# Shaping a minibinder against an Xre/MbcA/ParS-like antitoxin domain

A tryptophan sits among leucines, a phenylalanine and a methionine on the surface of the target, with charged side chains around the edge of the patch. The target is an antitoxin Xre/MbcA/ParS-like toxin-binding domain-containing protein from Gammaproteobacteria.

Target sequence: MAQADMTLDDIVISRLDSSRQATSSSWLAEATLDEQRLAGHTLRVVVKTIPRDLVAHTIDVSPSNFSKLYKRKHLSRVQSEDISDLTATWAEMRDIFMNQDKLIAEWLDSPLPSLNGRKPSDLLQTLVGRKVLREQLNRLRYGDFS

Starting binder: SESREIMLDLIKVRLGEASPEEFRRRFPGAEKNPEVRKYIRFLRRKGFGYPEYFRELLEELEQ

Predicted starting complex, target first:
């Protein structure tokens, strides 16, 4: 099957579809999509799940300018990468929080001792922060066998 | 809601961000909460690993 049949938009939307079962669909397929740009209208789907202010801050766009992106044919490459990474991270949080987006939002707003009183939402807004957060979540998947 | 509060703190314990002892103190009837029971079944079905202190808490909640 040609890679041109799957778009980054399709992947982002599928990550946020609460009716979809988590699959081992694959880090390899996602790696091959890293050069594509999202359509601006895909942000309308994203903000149905992920708080709009968080999305806007993640791509460094003011709240007053955010809606202007909806009509863009394509977001920038950097914006597309940030949204793709953000939505992948959100899907991983859903796996820990039983698909309860309200619970995720409350946790994101909770200052944590391990973060010196900072909130997980601060980590979620940057690539490095999302990497740290995903490493923490991955530890829960592998477990402690001692 | 109370169910969300219990679930948030339970997940924080799993993440190492909250004390299991404090959870037991704050929510002594947690094993009877339907959302807690659903979470425990979810964890067992997924096969996720846990730190020892959380495994001990889960075993108590399953009784």

All structures and outcomes here come from computational prediction, and none is measured. Each mutant is compared with the parent, the best design so far, and its substitutions carry forward only if it ranks better. The binder has 63 residues, so any higher residue number belongs to the target.

## Arg4Tyr and Glu17Phe

Arg4Tyr with Glu17Phe ranks worse than the starting design. In the parent, Arg4 on helix 1 forms a salt bridge with target Glu106, and Glu17 in the following loop hydrogen-bonds to target Ser114. The mutant cannot be placed confidently, but aromatic rings seem poor replacements for these polar links.

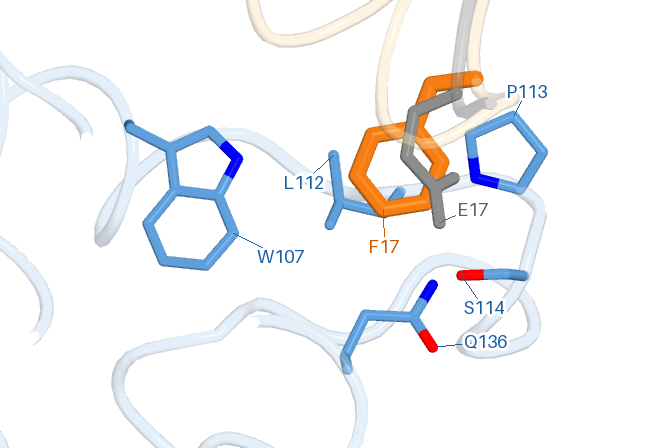
Glu17Phe overlaid on the parent's pose, with the old side chain gray, the new one orange, and target residues including Leu112, Pro113 and Ser114 blue. These views use one predicted model apiece and draw its polar contacts as dashes; some don't hold up in repeat predictions, and the text doesn't count them.

## Glu17Arg and Gly49Ser

Glu17Arg plus Gly49Ser is a large predicted loss, with no reliable pose. Arginine cannot accept hydrogen bonds from target Ser114 as glutamate can. Binder Gly49, in a loop, only grazes target Leu140, Tyr142 and Gly143, though a side chain there might disturb the loop's shape.

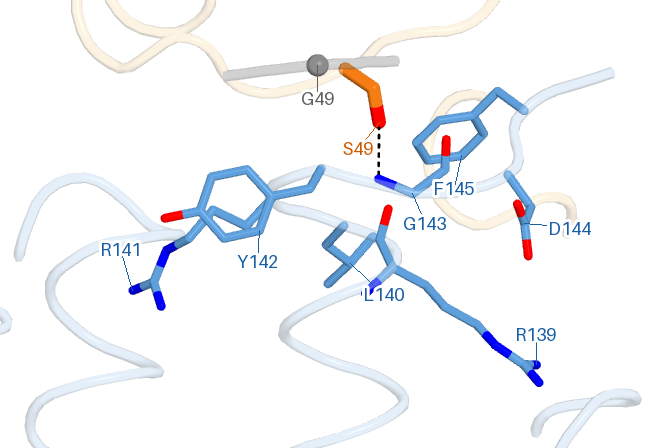
Gly49Ser beside the target stretch from Arg139 to Phe145.

## Arg14Val and Phe42Ile

The Arg14Val, Phe42Ile mutant is a much poorer predicted binder. The parent rests Arg14 against target Leu140, and Phe42, on helix 3, against target Met98. The new contacts are uncertain, but both replacements are shorter and beta-branched, which could cost reach and helix stability.

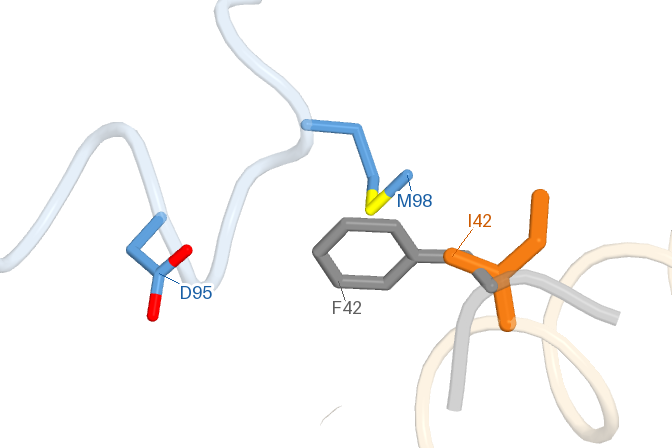
Phe42Ile near target Asp95 and Met98.

## Lys12Thr and Tyr39Leu

Lys12Thr with Tyr39Leu ranks far worse. Binder Lys12 lies against target Trp107 in the parent, while Tyr39 meets target Met98. Smaller side chains may leave both less covered, although the mutant's position is too uncertain to confirm this.

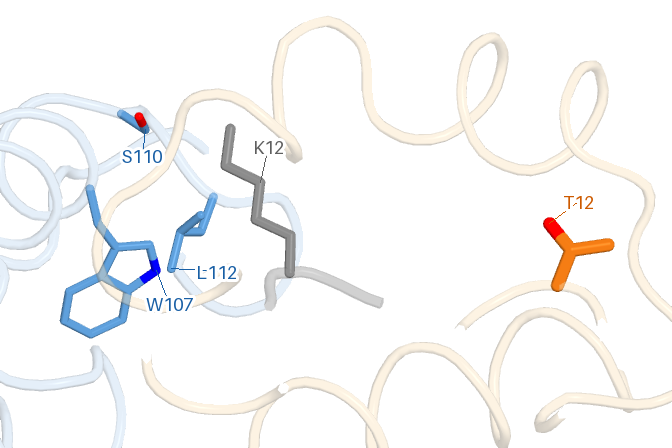
Lys12Thr laid onto the parent's pose near target Trp107, Ser110 and Leu112.

## Lys46Leu and Tyr50Leu

A predicted loss follows Lys46Leu with Tyr50Leu, and no dependable complex emerges. In the parent, Lys46 forms a salt bridge with target Asp95, whereas Tyr50 merely brushes target Gly143 and Asp144. The missing charge pair is a plausible cause, but its effect is not isolated.

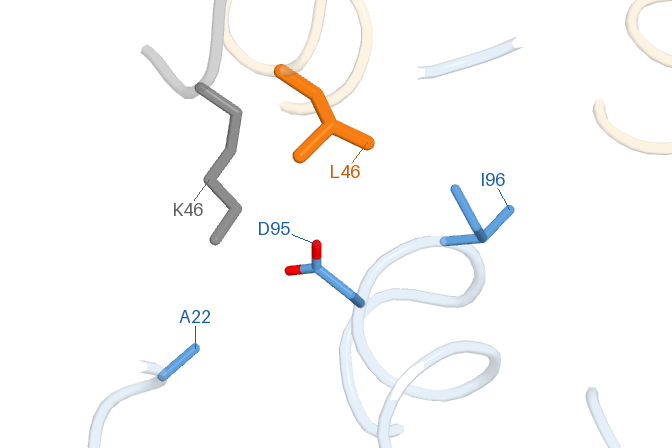
Lys46Leu overlaid on the parent's pose beside target Asp95 and Ile96.

## Leu8Thr and Phe42His

Leu8Thr and Phe42His together make a poorer predicted binder. The parent's Leu8 nestles among target Leu103, Glu106 and Trp107, and its Phe42 covers Met98. Both substitutions bring polar groups to largely hydrophobic contacts, a possible mismatch that the uncertain pose cannot confirm.

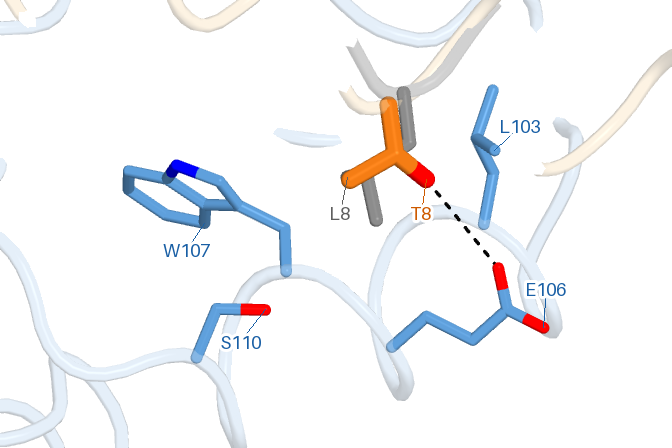
Leu8Thr near target Leu103, Glu106 and Trp107.

## Glu5Arg and Lys12Tyr

Glu5Arg with Lys12Tyr ranks better and becomes the parent. Binder position 5 has no consistent target contact before or after. Where Lys12 lies against target Trp107, Tyr12 packs against Ser110 and Leu112 and hydrogen-bonds to the backbone of Ser110 and Pro111. A ring tipped with a hydroxyl seems suited to this target loop, which offers both hydrophobic surface and exposed backbone.

Elsewhere, the backbone of binder Leu15 gains a hydrogen bond to target Arg139, and Phe42 and Phe48 both reach target Ile96. The contacts point toward Tyr12, but Arg5 may also contribute.

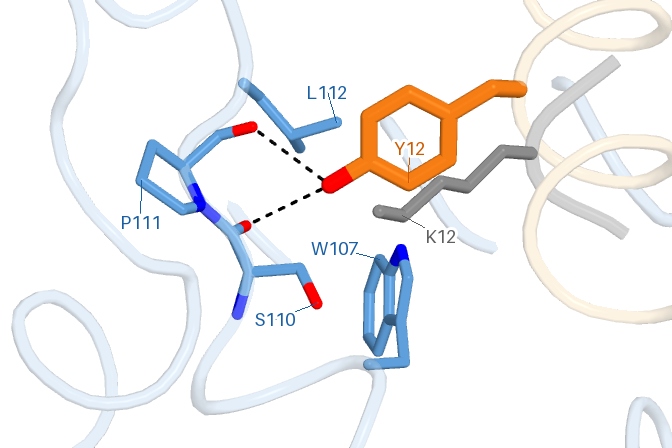
Lys12Tyr with target Trp107, Ser110, Pro111 and Leu112.

## Ser3Ala and Lys38Val

Ser3Ala plus Lys38Val is a large predicted gain, and both join Arg5 and Tyr12 in the new parent. Binder Lys38 only skims target Met98, whereas Val38 packs against it, plausibly giving the methionine a more hydrophobic surround alongside Tyr39 and Phe42.

Neither serine nor alanine at binder position 3 holds a target contact, but alanine may steady helix 1, so the credit cannot be assigned. The gain comes despite Leu8 losing touch with target Glu106.

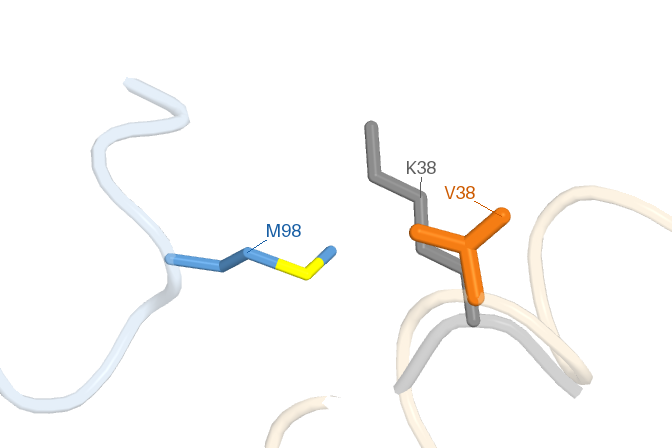
Lys38Val beside target Met98.

## Arg4His and Arg14Met

Against this new parent, Arg4His with Arg14Met ranks far worse. His4 hydrogen-bonds to target Glu106 in place of the salt bridge, and its packing shifts from Lys102 to Leu103. Met14 still touches target Leu140 but loses arginine's hydrogen bond to that residue's backbone.

Binder Ile11 also loses contact with target Leu103 and Leu140. New hydrogen bonds from Tyr39 and Gly49 to the target backbone apparently do not compensate, nor does removing Arg4's positive charge from beside Lys102.

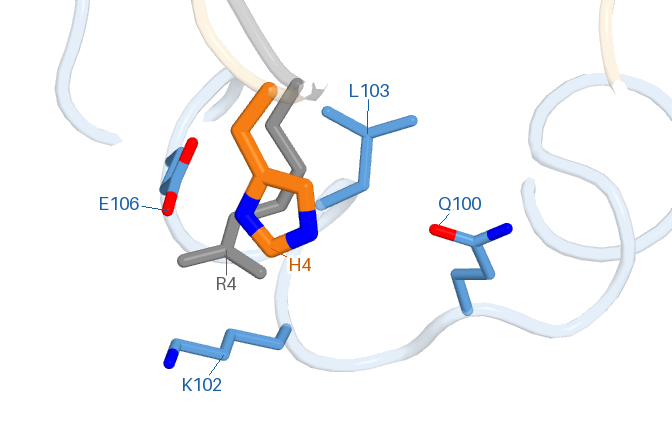
Arg4His near target Lys102, Leu103 and Glu106.

## Ile11Glu and Lys46Leu

Ile11Glu with Lys46Leu gives a much poorer predicted binder, whose placement is unresolved. The parent's Ile11 sits among target Phe97, Leu103 and Leu140, where burying a carboxylate would probably be costly. Leucine at binder position 46 also cannot keep the salt bridge to Asp95.

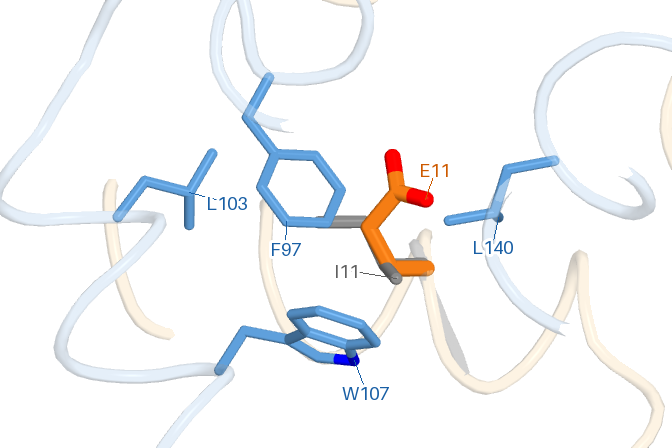
Ile11Glu laid onto the parent's pose among target Phe97, Leu103, Trp107 and Leu140.

## Arg14Met and Tyr39Phe

Arg14Met plus Tyr39Phe brings a large predicted loss. Phe39 keeps target Met98 and adds Phe97 and Leu103, but Met14 again lacks the hydrogen bond to the Leu140 backbone, and Ile11 again loses Leu103 and Leu140. This pattern in both Met14 mutants suggests that Arg14 helps seat helix 1, though neither tests it alone.

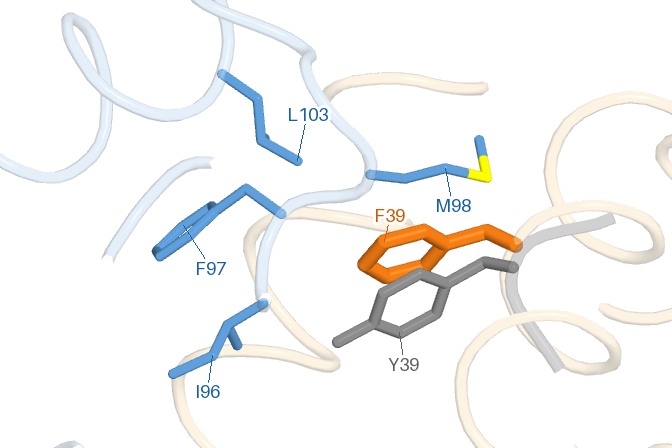
Tyr39Phe with target Ile96, Phe97, Met98 and Leu103.

## Ala3Glu and Tyr12Lys

The Ala3Glu, Tyr12Lys mutant ranks far worse and has no trustworthy pose. Restoring lysine removes the ring and hydroxyl that engage the target loop from Ser110 to Leu112, which fits a useful role for Tyr12. Binder Ala3 has no lasting target partner, so contacts say nothing about the glutamate's share.

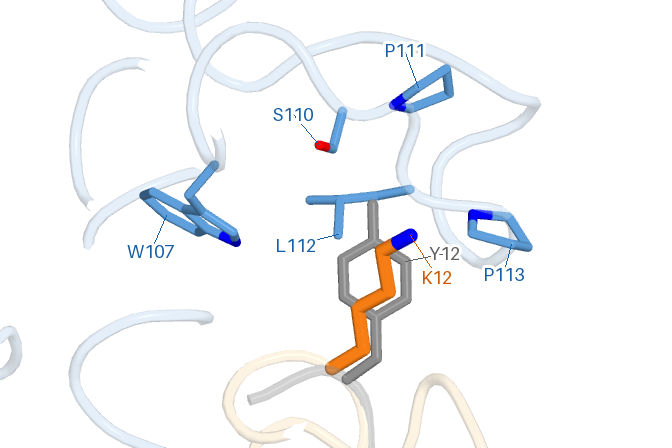
Tyr12Lys overlaid on the parent's pose near target Trp107, Ser110, Pro111 and Leu112.

## Tyr12Asn and Leu15Glu

Tyr12Asn with Leu15Glu is a large predicted loss. Asparagine can form hydrogen bonds but may be too short to reach the target backbone as Tyr12 does. Binder Leu15 leans on target Gln136 and Leu140, so glutamate would put charge beside a hydrophobic side chain. Without a confident structure, both explanations remain inferences.

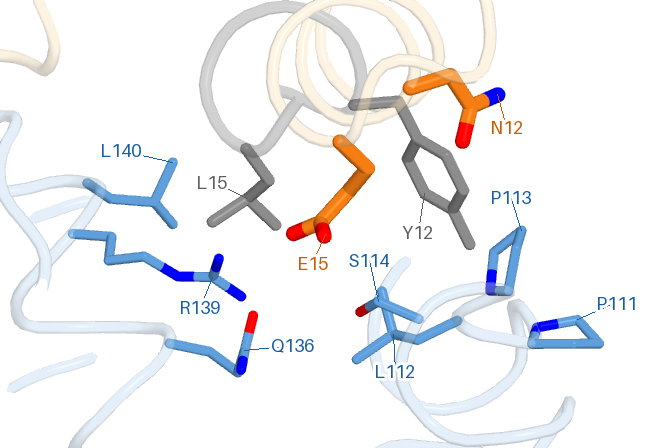
Tyr12Asn and Leu15Glu on the parent's pose, near target Pro111, Leu112, Gln136 and Leu140.

## Lys46Leu and Gly49Tyr

Pairing Lys46Leu with Gly49Tyr makes a far poorer predicted binder, with no settled position on the target. In the parent, Gly49 forms backbone-to-backbone hydrogen bonds with target Arg141 and Gly143. A bulky ring could obstruct that close approach, while Leu46 again removes the partner of target Asp95.

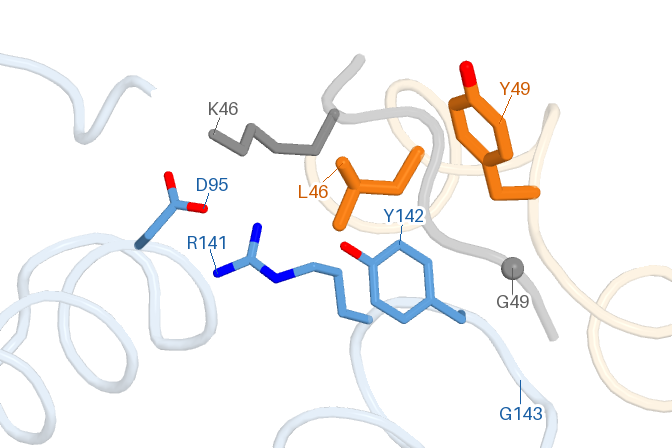
Gly49Tyr and Lys46Leu laid onto the parent's pose with target Asp95, Arg141, Tyr142 and Gly143.

## Arg14Phe and Phe42Tyr

Arg14Phe with Phe42Tyr ranks far worse. Phe14 touches target Leu140 and Phe145 but gives up the hydrogen bond to the Leu140 backbone. Tyr42 keeps target Met98 and hydrogen-bonds to Asp95, while losing Ile96.

Binder Tyr39 gains a hydrogen bond to target Ile96, but Tyr12 loses its bond to Ser110, and Gly49 its bond to Arg141. The new contacts seem to come at the expense of the fit elsewhere.

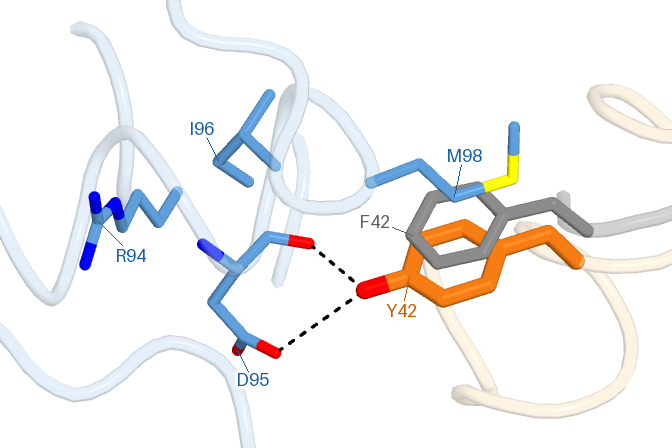
Phe42Tyr beside target Asp95, Ile96 and Met98.

## Arg4Tyr and Leu15Tyr

Arg4Tyr and Leu15Tyr produce a large predicted loss and leave the pose in doubt. Tyr4 cannot form the salt bridge with target Glu106, and Tyr15 may be too large for leucine's place against target Gln136 and Leu140.

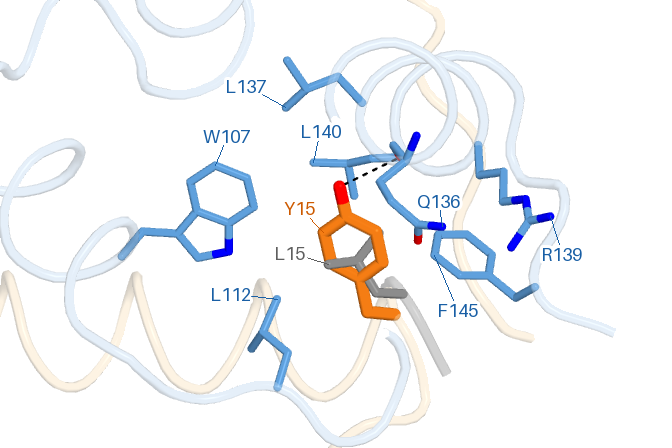
Leu15Tyr among target Trp107, Leu112, Gln136, Arg139 and Leu140.

## Tyr12Asp and Tyr39Ile

The Tyr12Asp, Tyr39Ile mutant is a much poorer predicted binder, and its contacts cannot be read reliably. Short, charged aspartate is unlikely to reproduce Tyr12's packing against target Ser110 and Leu112. Isoleucine keeps binder position 39 hydrophobic but may fit target Met98 less well.

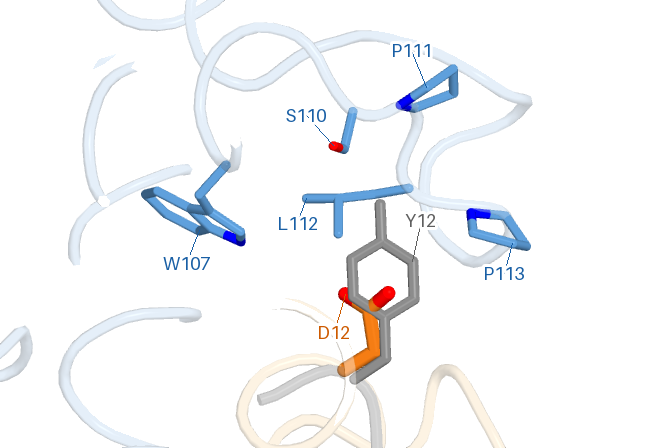
Tyr12Asp overlaid on the parent's pose near target Trp107, Ser110, Pro111 and Leu112.

## Met7Gln and Phe48Leu

Met7Gln with Phe48Leu ranks far worse. The parent's Met7 contacts target Leu103, and its Phe48 spans target Ile96 and Arg141. Added polarity at one site and reduced bulk at the other could loosen the packing, though no confident model shows this.

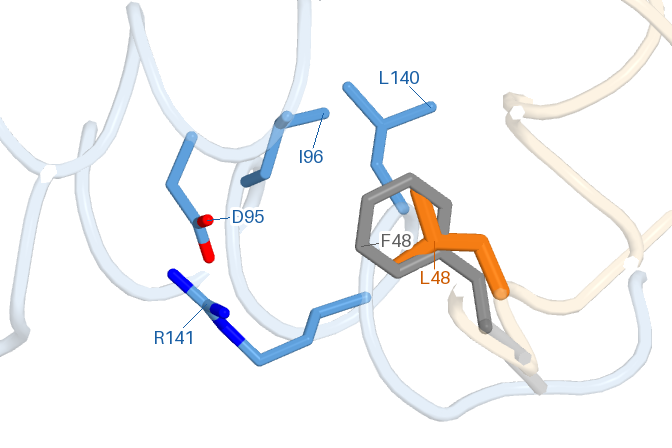
Phe48Leu near target Asp95, Ile96, Leu140 and Arg141.

## Ser3Ala, Glu5Arg, Lys12Tyr and Lys38Val together

The best design carries these four substitutions. It ranks far better than the start, and its interface is predicted with confidence.

Final binder: SEARRIMLDLIYVRLGEASPEEFRRRFPGAEKNPEVRVYIRFLRRKGFGYPEYFRELLEELEQ

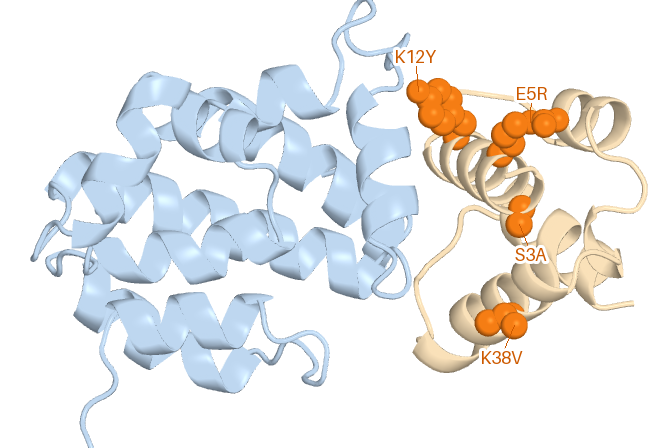
The whole final complex, with the target pale blue, the binder pale orange, and side chains that differ from the start as orange spheres.

## What the target wants from a binder

Every mutant carries two substitutions, so preferences at single positions are inferred. On binder helix 1, the predictions favor a hydrophobic face of Met7, Leu8, Ile11 and Leu15 over target Phe97, Leu103, Trp107 and Leu140. They favor tyrosine at position 12, where it both packs against the target loop and hydrogen-bonds to its backbone. A second hydrophobic group, Val38, Tyr39 and Phe42, gathers around target Met98, with Phe48 against Ile96 and Arg141.

Around this core, the predictions favor specific polar partners: Arg4 for target Glu106, Lys46 for Asp95, Arg14 for the Leu140 backbone and Glu17 for Ser114. Glycine at binder position 49 appears to let the two backbones meet.

The predictions disfavor designs that put polar or charged groups on the hydrophobic face, replace Tyr12 with a non-aromatic residue, add bulk at positions 15 or 49, or trade the polar partners for hydrophobic ones. Even conservative aromatic swaps at 39 and 42 call for caution, since both add local contacts yet, paired with the loss of Arg14, belong to much poorer predicted binders.